# Editing a nanobody against an Acidobacteriota ribonuclease

The target, a ribonuclease from Acidobacteriota: MRRAFLLGAALLGLACGRGAAPPRPGPPAARTAPAPEPGIPAQARQVLAYIRAHHDAPDGYEGGRRFGNYEHVLPDRDDSGRRIQYQEWDVHPHREHVNRGAERLVTGSDGRAWYTQDHYAHFTEVP

The starting binder, a nanobody (VHH): EVQVVESGGGLVQPGGSLRLSCAASGFSSGSYIDRMGWYRQAPGNQHERVAIIAIGGSTYYPDSVKGRFTISRDNAKNTGYLQMNSLKSEDTAVYYCATILRDRNDEMSAYWGQGTQVTVSS

Structure prediction before any mutation:
Amino acid sequence: MRRAFLLGAALLGLACGRGAAPPRPGPPAARTAPAPEPGIPAQARQVLAYIRAHHDAPDGYEGGRRFGNYEHVLPDRDDSGRRIQYQEWDVHPHREHVNRGAERLVTGSDGRAWYTQDHYAHFTEVP
Amino acid sequence: EVQVVESGGGLVQPGGSLRLSCAASGFSSGSYIDRMGWYRQAPGNQHERVAIIAIGGSTYYPDSVKGRFTISRDNAKNTGYLQMNSLKSEDTAVYYCATILRDRNDEMSAYWGQGTQVTVSS
């Protein structure tokens, strides 16, 4: 099927008019490798496959939120030196009155994906 | 406006202890602290993450401080603590608290304190 064309939006620097600026100093760059972890759950792999194919969360899941990588746990730049933009996704379907848990997927603009089961403290790359 | 204020730094001899505090305030309605962390930077070095505690209580420590440092939080006071025991000269640094908030739309933002000096010296 034909690809949807990406409409080029003229983006301008809209870094103005916000509320209070964060205090200084700025966050440090963390030298963090993914923690050595056992295999990634089948559920997480399935959700990631859906996200990669559809660029959206599966029905009943929340996700696609910006992940700022403020703690620098993941790489800030790809091999070409470009900043990586991250999105975060839930691994389990949304259920009212149920804690969303600590599992997340994080996808990068460089095509890499990461899994955490401990609320962003450690990540394992998902092939 | 959101404020993050560290306290508890100072001069201590090797083998001593210090307890750092990180008080966060000024949140908008519906925001909450998703996690708090402590970072440190010595002159000429990169920043090092030394402790994180998430809203659910999960913690992280690098090997350089594991077993000596303990992070905790008091959600009612929006305050985090870093208990530092068995301090070494290598622990000398400015210590910064990071507070990661989520708003009512589940969007994250980060706020950093101004830092508190910890000096471990005879």

The target site is mostly loops, spanning Phe67 to Val73, Asp118 to His122, and Arg100, with Arg65, Arg66 and Glu88 on strands. Numbering is sequential along each chain, with no antibody scheme applied. All structures and outcomes here are computed predictions, untested by experiment.

## Round 1: M108E

Problem: What happens when glutamate replaces methionine in CDR3?

Solution: The variant is predicted to bind far more tightly and becomes the parent sequence. Met108 rests against target Phe67 and hydrogen-bonds through its backbone to Tyr70. Glu108 lies against both rings and hydrogen-bonds to the target's Gly68 backbone, which may outweigh repulsion from nearby Glu88. The pose shifts, bringing binder Arg49 to target Glu71 and Val73.

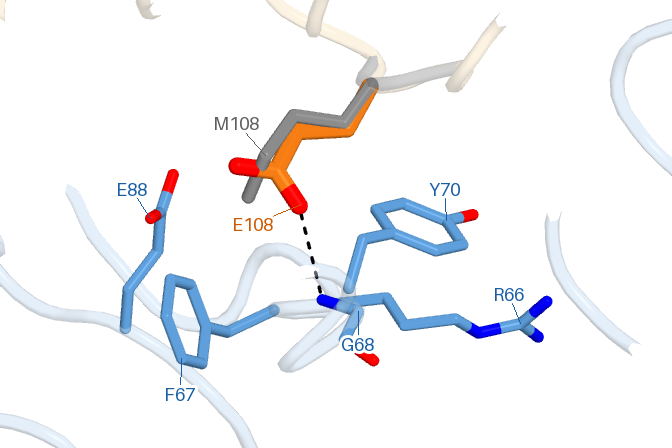
M108E beside target Phe67, Gly68 and Tyr70, with the old side chain gray, the new one orange and target residues blue. Dashes in these pictures mark polar contacts in a single prediction; the text goes by what most predictions agree on, which may be fewer bonds.

## Round 2: Y60A

Problem: How does trimming a CDR2 tyrosine to alanine affect binding?

Solution: This design is predicted to bind more tightly, so Y60A carries forward. Tyr60 touches target His122, whereas Ala60 also meets Ala121, as does binder Ile52. Removing the ring probably lets CDR2 settle closer.

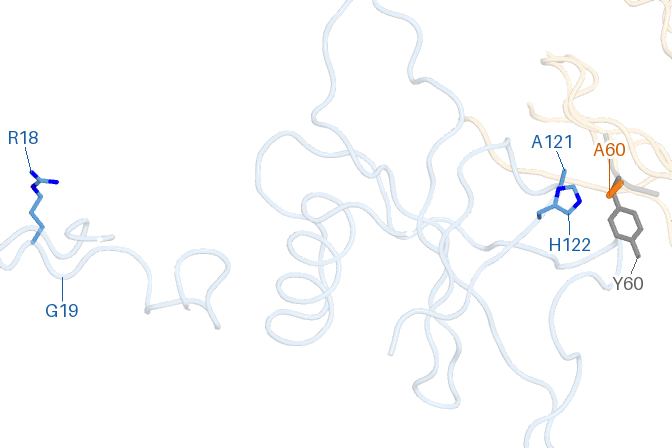
Y60A with target Ala121 and His122.

## Round 3: I100H and A110L

Problem: What do histidine and leucine bring to CDR3?

Solution: The pair is predicted to bind far more weakly and is dropped. Binder Ile100 sits against target Tyr70 and Glu71; His100 trades that packing for a hydrogen bond to Glu71. Leu110, like the alanine it replaces, touches Tyr70, but the nanobody docks differently. Lost nonpolar contact or added bulk could be responsible.

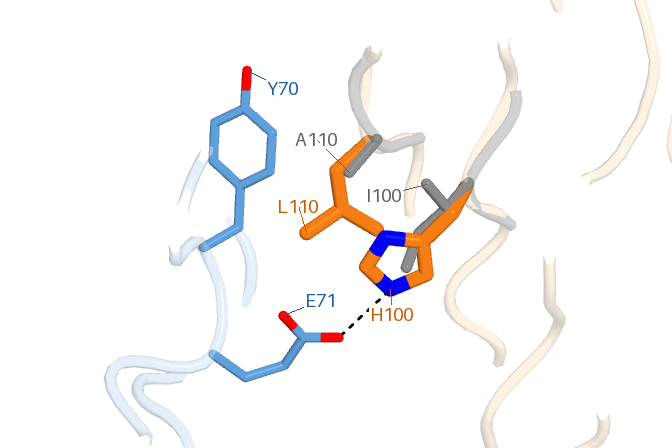
I100H and A110L with target Tyr70 and Glu71.

## Round 4: A60Y and R104E

Problem: What if tyrosine returns to CDR2 while a CDR3 charge is reversed?

Solution: The result is predicted to bind much more weakly, and the parent sequence stands. Tyr60 keeps target His122 but loses Ala121, and the pose moves. Binder residue 104 has no lasting target contact in either form, making the bulky tyrosine the likelier cause.

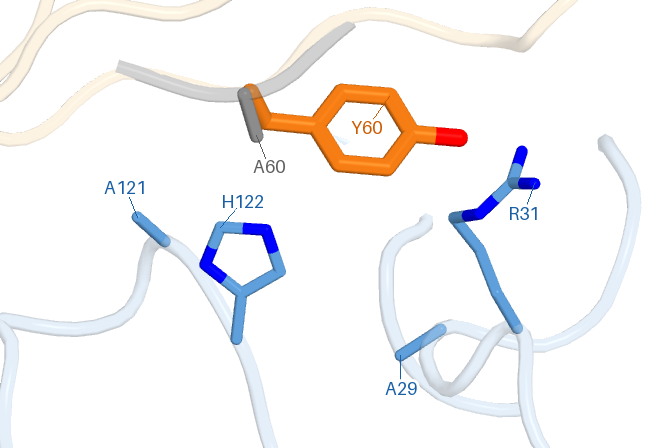
A60Y with target Ala121 and His122.

## Round 5: R35W

Problem: How does tryptophan compare with arginine in CDR1?

Solution: The nanobody is predicted to bind far more weakly, so Arg35 stays. That arginine forms a salt bridge with target Glu71 and leans on Tyr120. Tryptophan is uncharged and cannot supply the bridge, a plausible explanation, although the variant cannot be placed reliably enough to read its contacts.

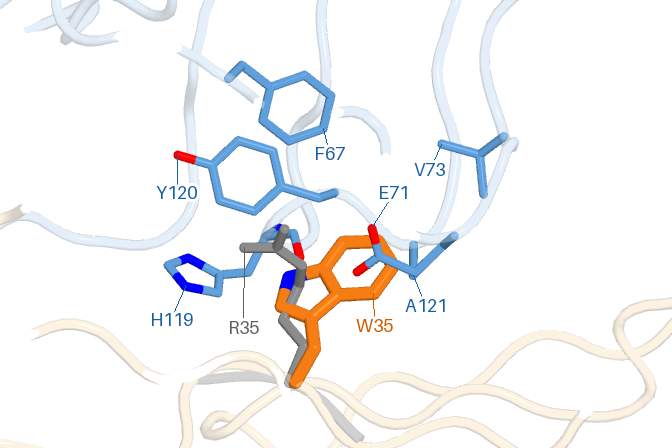
R35W overlaid on the earlier pose, with target Glu71 and Tyr120.

## Round 6: S31D

Problem: What does an extra negative charge do in CDR1?

Solution: Predicted binding is about the same, and the edit is not kept. Neither Ser31 nor Asp31 consistently touches the target, so the charge apparently has no partner.

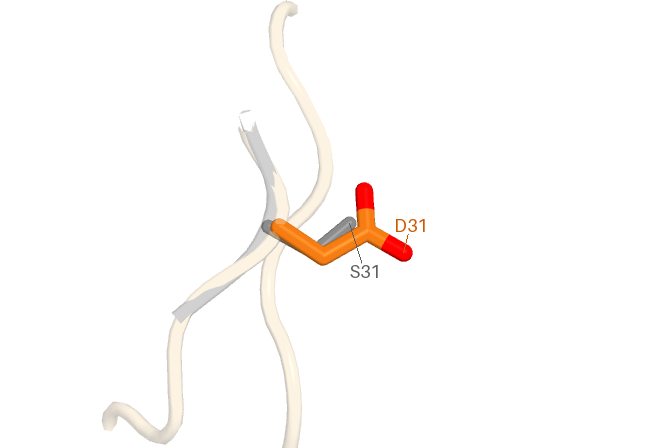
S31D, with no target residue near enough to draw.

## Round 7: S58K and T59D

Problem: What follows from placing opposite charges side by side in CDR2?

Solution: This variant is predicted to bind far more weakly and is discarded. Ser58 nestles against target Asp118, which Lys58 only grazes despite its complementary charge. Asp59 loses threonine's faint contact with target Ala121 and His122, and binder Ala60 leaves both as the pose shifts. Long or charged side chains may fit poorly here, though the two effects cannot be separated.

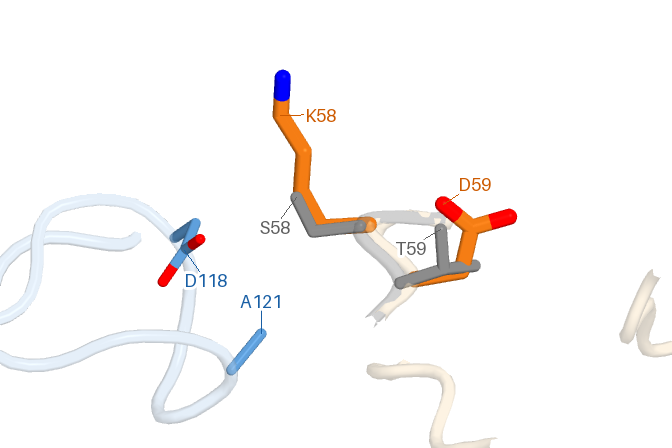
S58K and T59D with target Asp118 and Ala121.

## Round 8: R104E

Problem: What does the CDR3 charge reversal do alone?

Solution: Predicted binding is essentially unchanged, and the parent sequence remains. Neither side chain holds a target contact. This points to A60Y as the source of the loss in round 4.

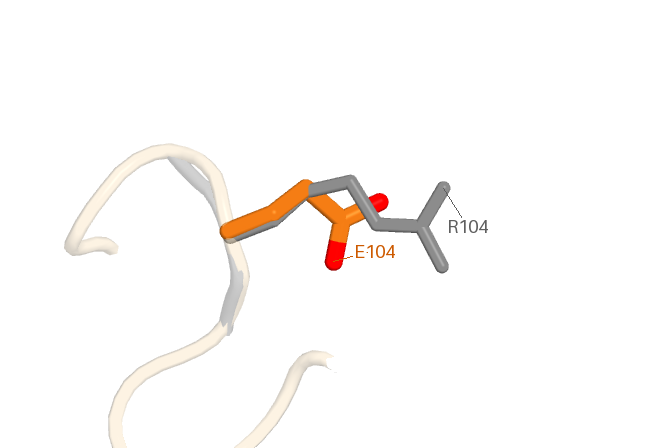
R104E, with no target residue within drawing range.

## Round 9: A60N and D103N

Problem: How do asparagines in CDR2 and CDR3 fare?

Solution: The design is predicted to bind more tightly, and both edits join the parent sequence. Asn60 retains alanine's contacts with target Ala121 and His122 and adds a hydrogen bond to the Ala121 backbone. Binder residue 103 has no steady target partner before or after. The compact amide at 60 probably explains the gain, but it is not tried alone.

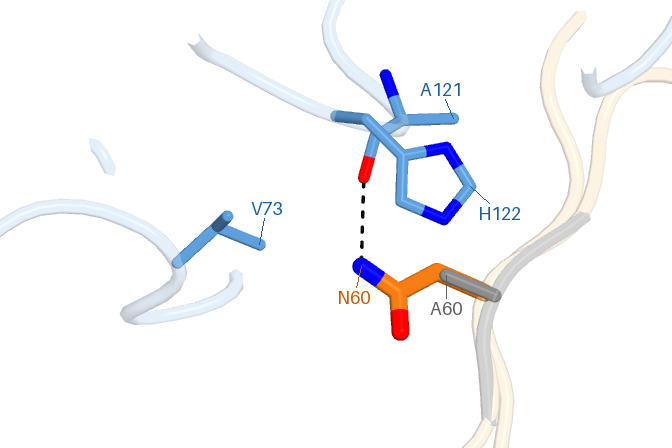
A60N with target Val73, Ala121 and His122.

## Round 10: E108F

Problem: What if an aromatic ring replaces this CDR3 glutamate?

Solution: The variant is predicted to bind much more weakly, so Glu108 is retained. Phe108 touches target Phe67, Glu88 and Tyr120 in a shifted pose, but gives up contact with Tyr70 and the hydrogen bonds to Arg66 and Gly68. Since methionine also trails glutamate, polar anchoring seems more valuable here than hydrophobic bulk.

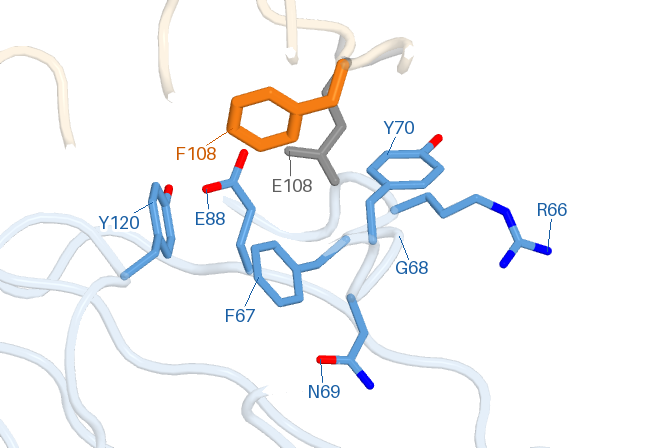
E108F with target Arg66 through Tyr70, Glu88 and Tyr120.

## Round 11: D34Y and S109T

Problem: What comes of pairing tyrosine in CDR1 with threonine in CDR3?

Solution: The combination is predicted to bind far more weakly and is set aside. Tyr34 preserves aspartate's hydrogen bond to target His119 and reaches Tyr120, while Thr109 loses serine's light touch on Tyr70. The nanobody shifts, breaking hydrogen bonds from its Arg102 to target Tyr120 and from its Glu108 backbone to target Arg66. The larger ring may displace CDR3, but neither edit is isolated.

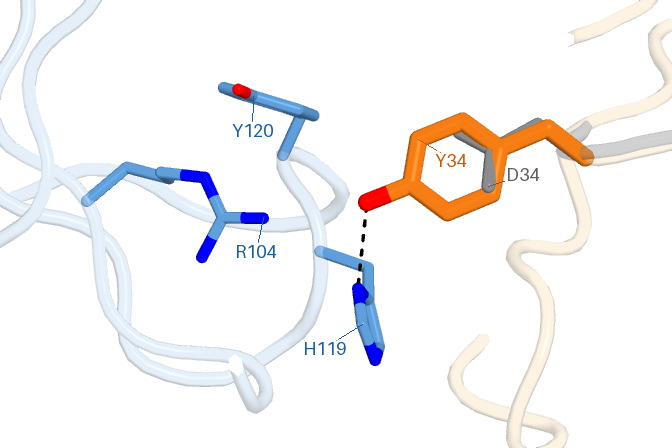
D34Y with target His119 and Tyr120.

## Round 12: R102K

Problem: Does it matter which positive side chain occupies this CDR3 position?

Solution: The variant is predicted to bind about as tightly, and Arg102 stays. Lysine keeps the salt bridge to target Glu88, losing both the hydrogen bond to Tyr120 and an unfavorable approach to Arg65. Those changes may cancel, or the bridge may simply matter most.

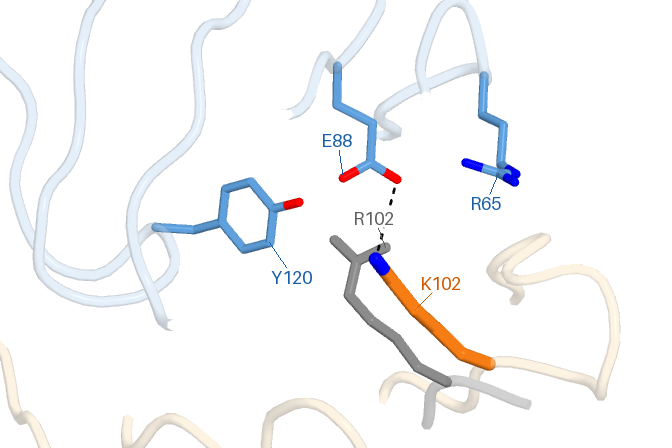
R102K with target Arg65, Glu88 and Tyr120.

## Round 13: I55K and N60Y

Problem: How does CDR2 respond to lysine and tyrosine together?

Solution: This design is predicted to bind far more weakly, and neither edit is kept. Lys55 touches target His119 as isoleucine does. Tyr60 keeps target His122 but forfeits asparagine's packing and hydrogen bond with Ala121, while binder Arg49 and Ile100 lose contacts with target Glu71. Earlier rounds implicate tyrosine, though lysine may contribute.

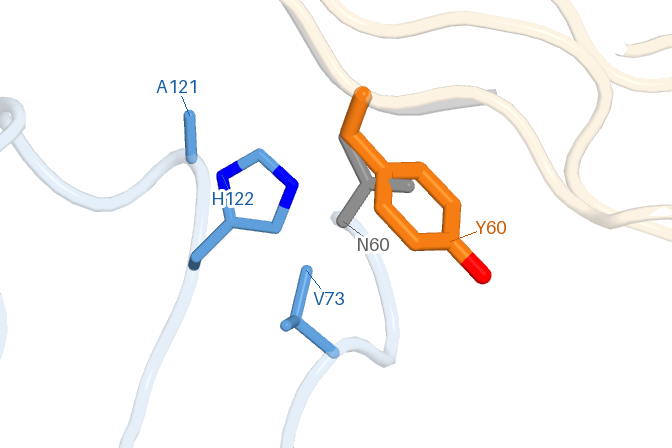
N60Y with target Val73, Ala121 and His122.

## Round 14: A110P

Problem: What does a rigid proline do late in CDR3?

Solution: Predicted binding holds level, leaving the parent sequence unchanged. Both alanine and proline rest on target Tyr70, suggesting that either compact side chain fits. Binder Ile52 loses contact with target Ala121 at no evident cost.

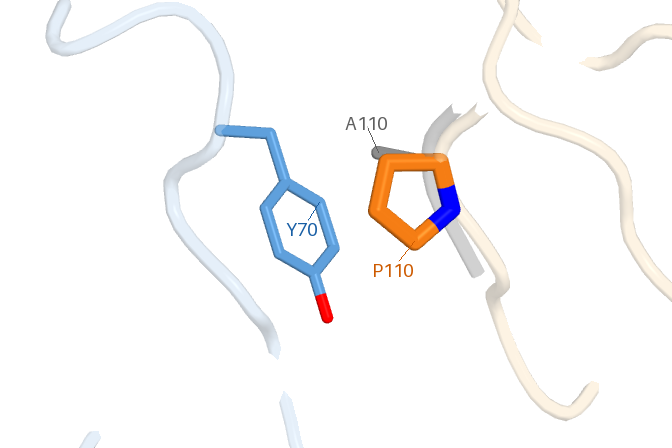
A110P with target Tyr70.

## Round 15: I52K and S109F

Problem: What is the effect of lysine in CDR2 with phenylalanine in CDR3?

Solution: The pair is predicted to bind much more weakly and is not adopted. Ile52 lies against target Glu71 and Ala121; Lys52 instead forms a salt bridge with Glu71 and hydrogen bonds to the His119 and Tyr120 backbone. However, the pose shifts and binder Tyr39 and Arg49 lose Glu71, so the new bonds may come at the expense of existing ones. Phe109, like serine, only brushes target Tyr70, and its share is unknown.

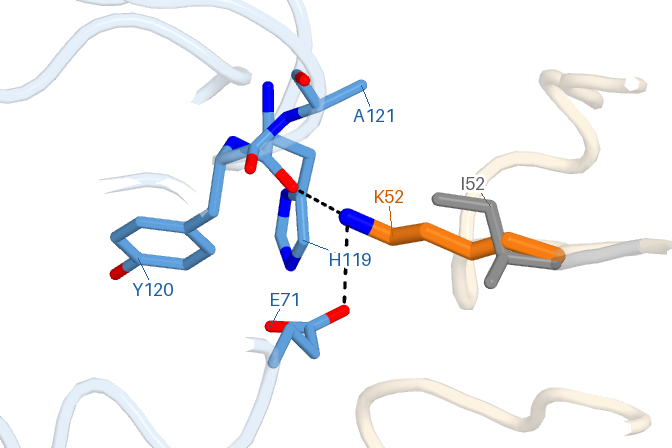
I52K with target Glu71, His119, Tyr120 and Ala121.

## The resulting design: M108E, Y60N and D103N

The best design comes from round 9 and is predicted to bind far more tightly than the starting nanobody, with a confidently modelled interface.

Its sequence: EVQVVESGGGLVQPGGSLRLSCAASGFSSGSYIDRMGWYRQAPGNQHERVAIIAIGGSTNYPDSVKGRFTISRDNAKNTGYLQMNSLKSEDTAVYYCATILRNRNDEESAYWGQGTQVTVSS

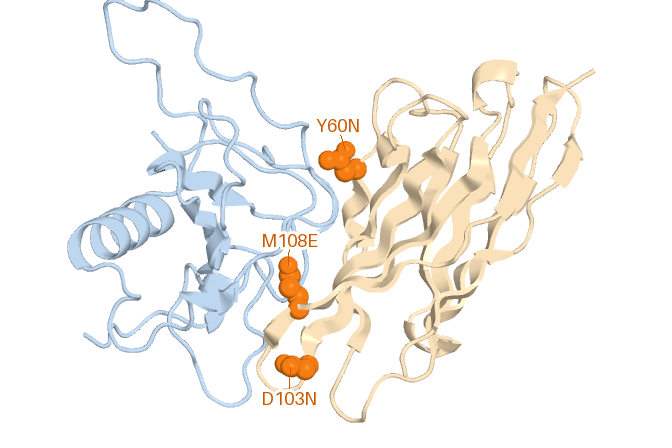
The final complex, with the target pale blue, the binder pale orange and side chains that differ from the start as orange spheres.

## What this target wants

The predictions favor polar side chains that reach the target's loop backbone: glutamate at binder position 108 for Gly68, and a compact residue at 60, probably best asparagine, for Ala121.

They also favor preserving the network around target Glu71, where binder Arg35 supplies the charge and Tyr39, Arg49, Ile52 and Ile100 gather close. Position 102 accepts arginine or lysine opposite target Glu88, and 110 accepts alanine or proline against target Tyr70. Binder Asp34 holds target His119, and binder Asp106, never edited, pairs with target Arg65 and Arg100.

The predictions argue against aromatic residues at 35, 60 and 108 and, less certainly because the edits are paired, against new charges in CDR2. Charge changes at 31 and 104, away from the interface, make little difference.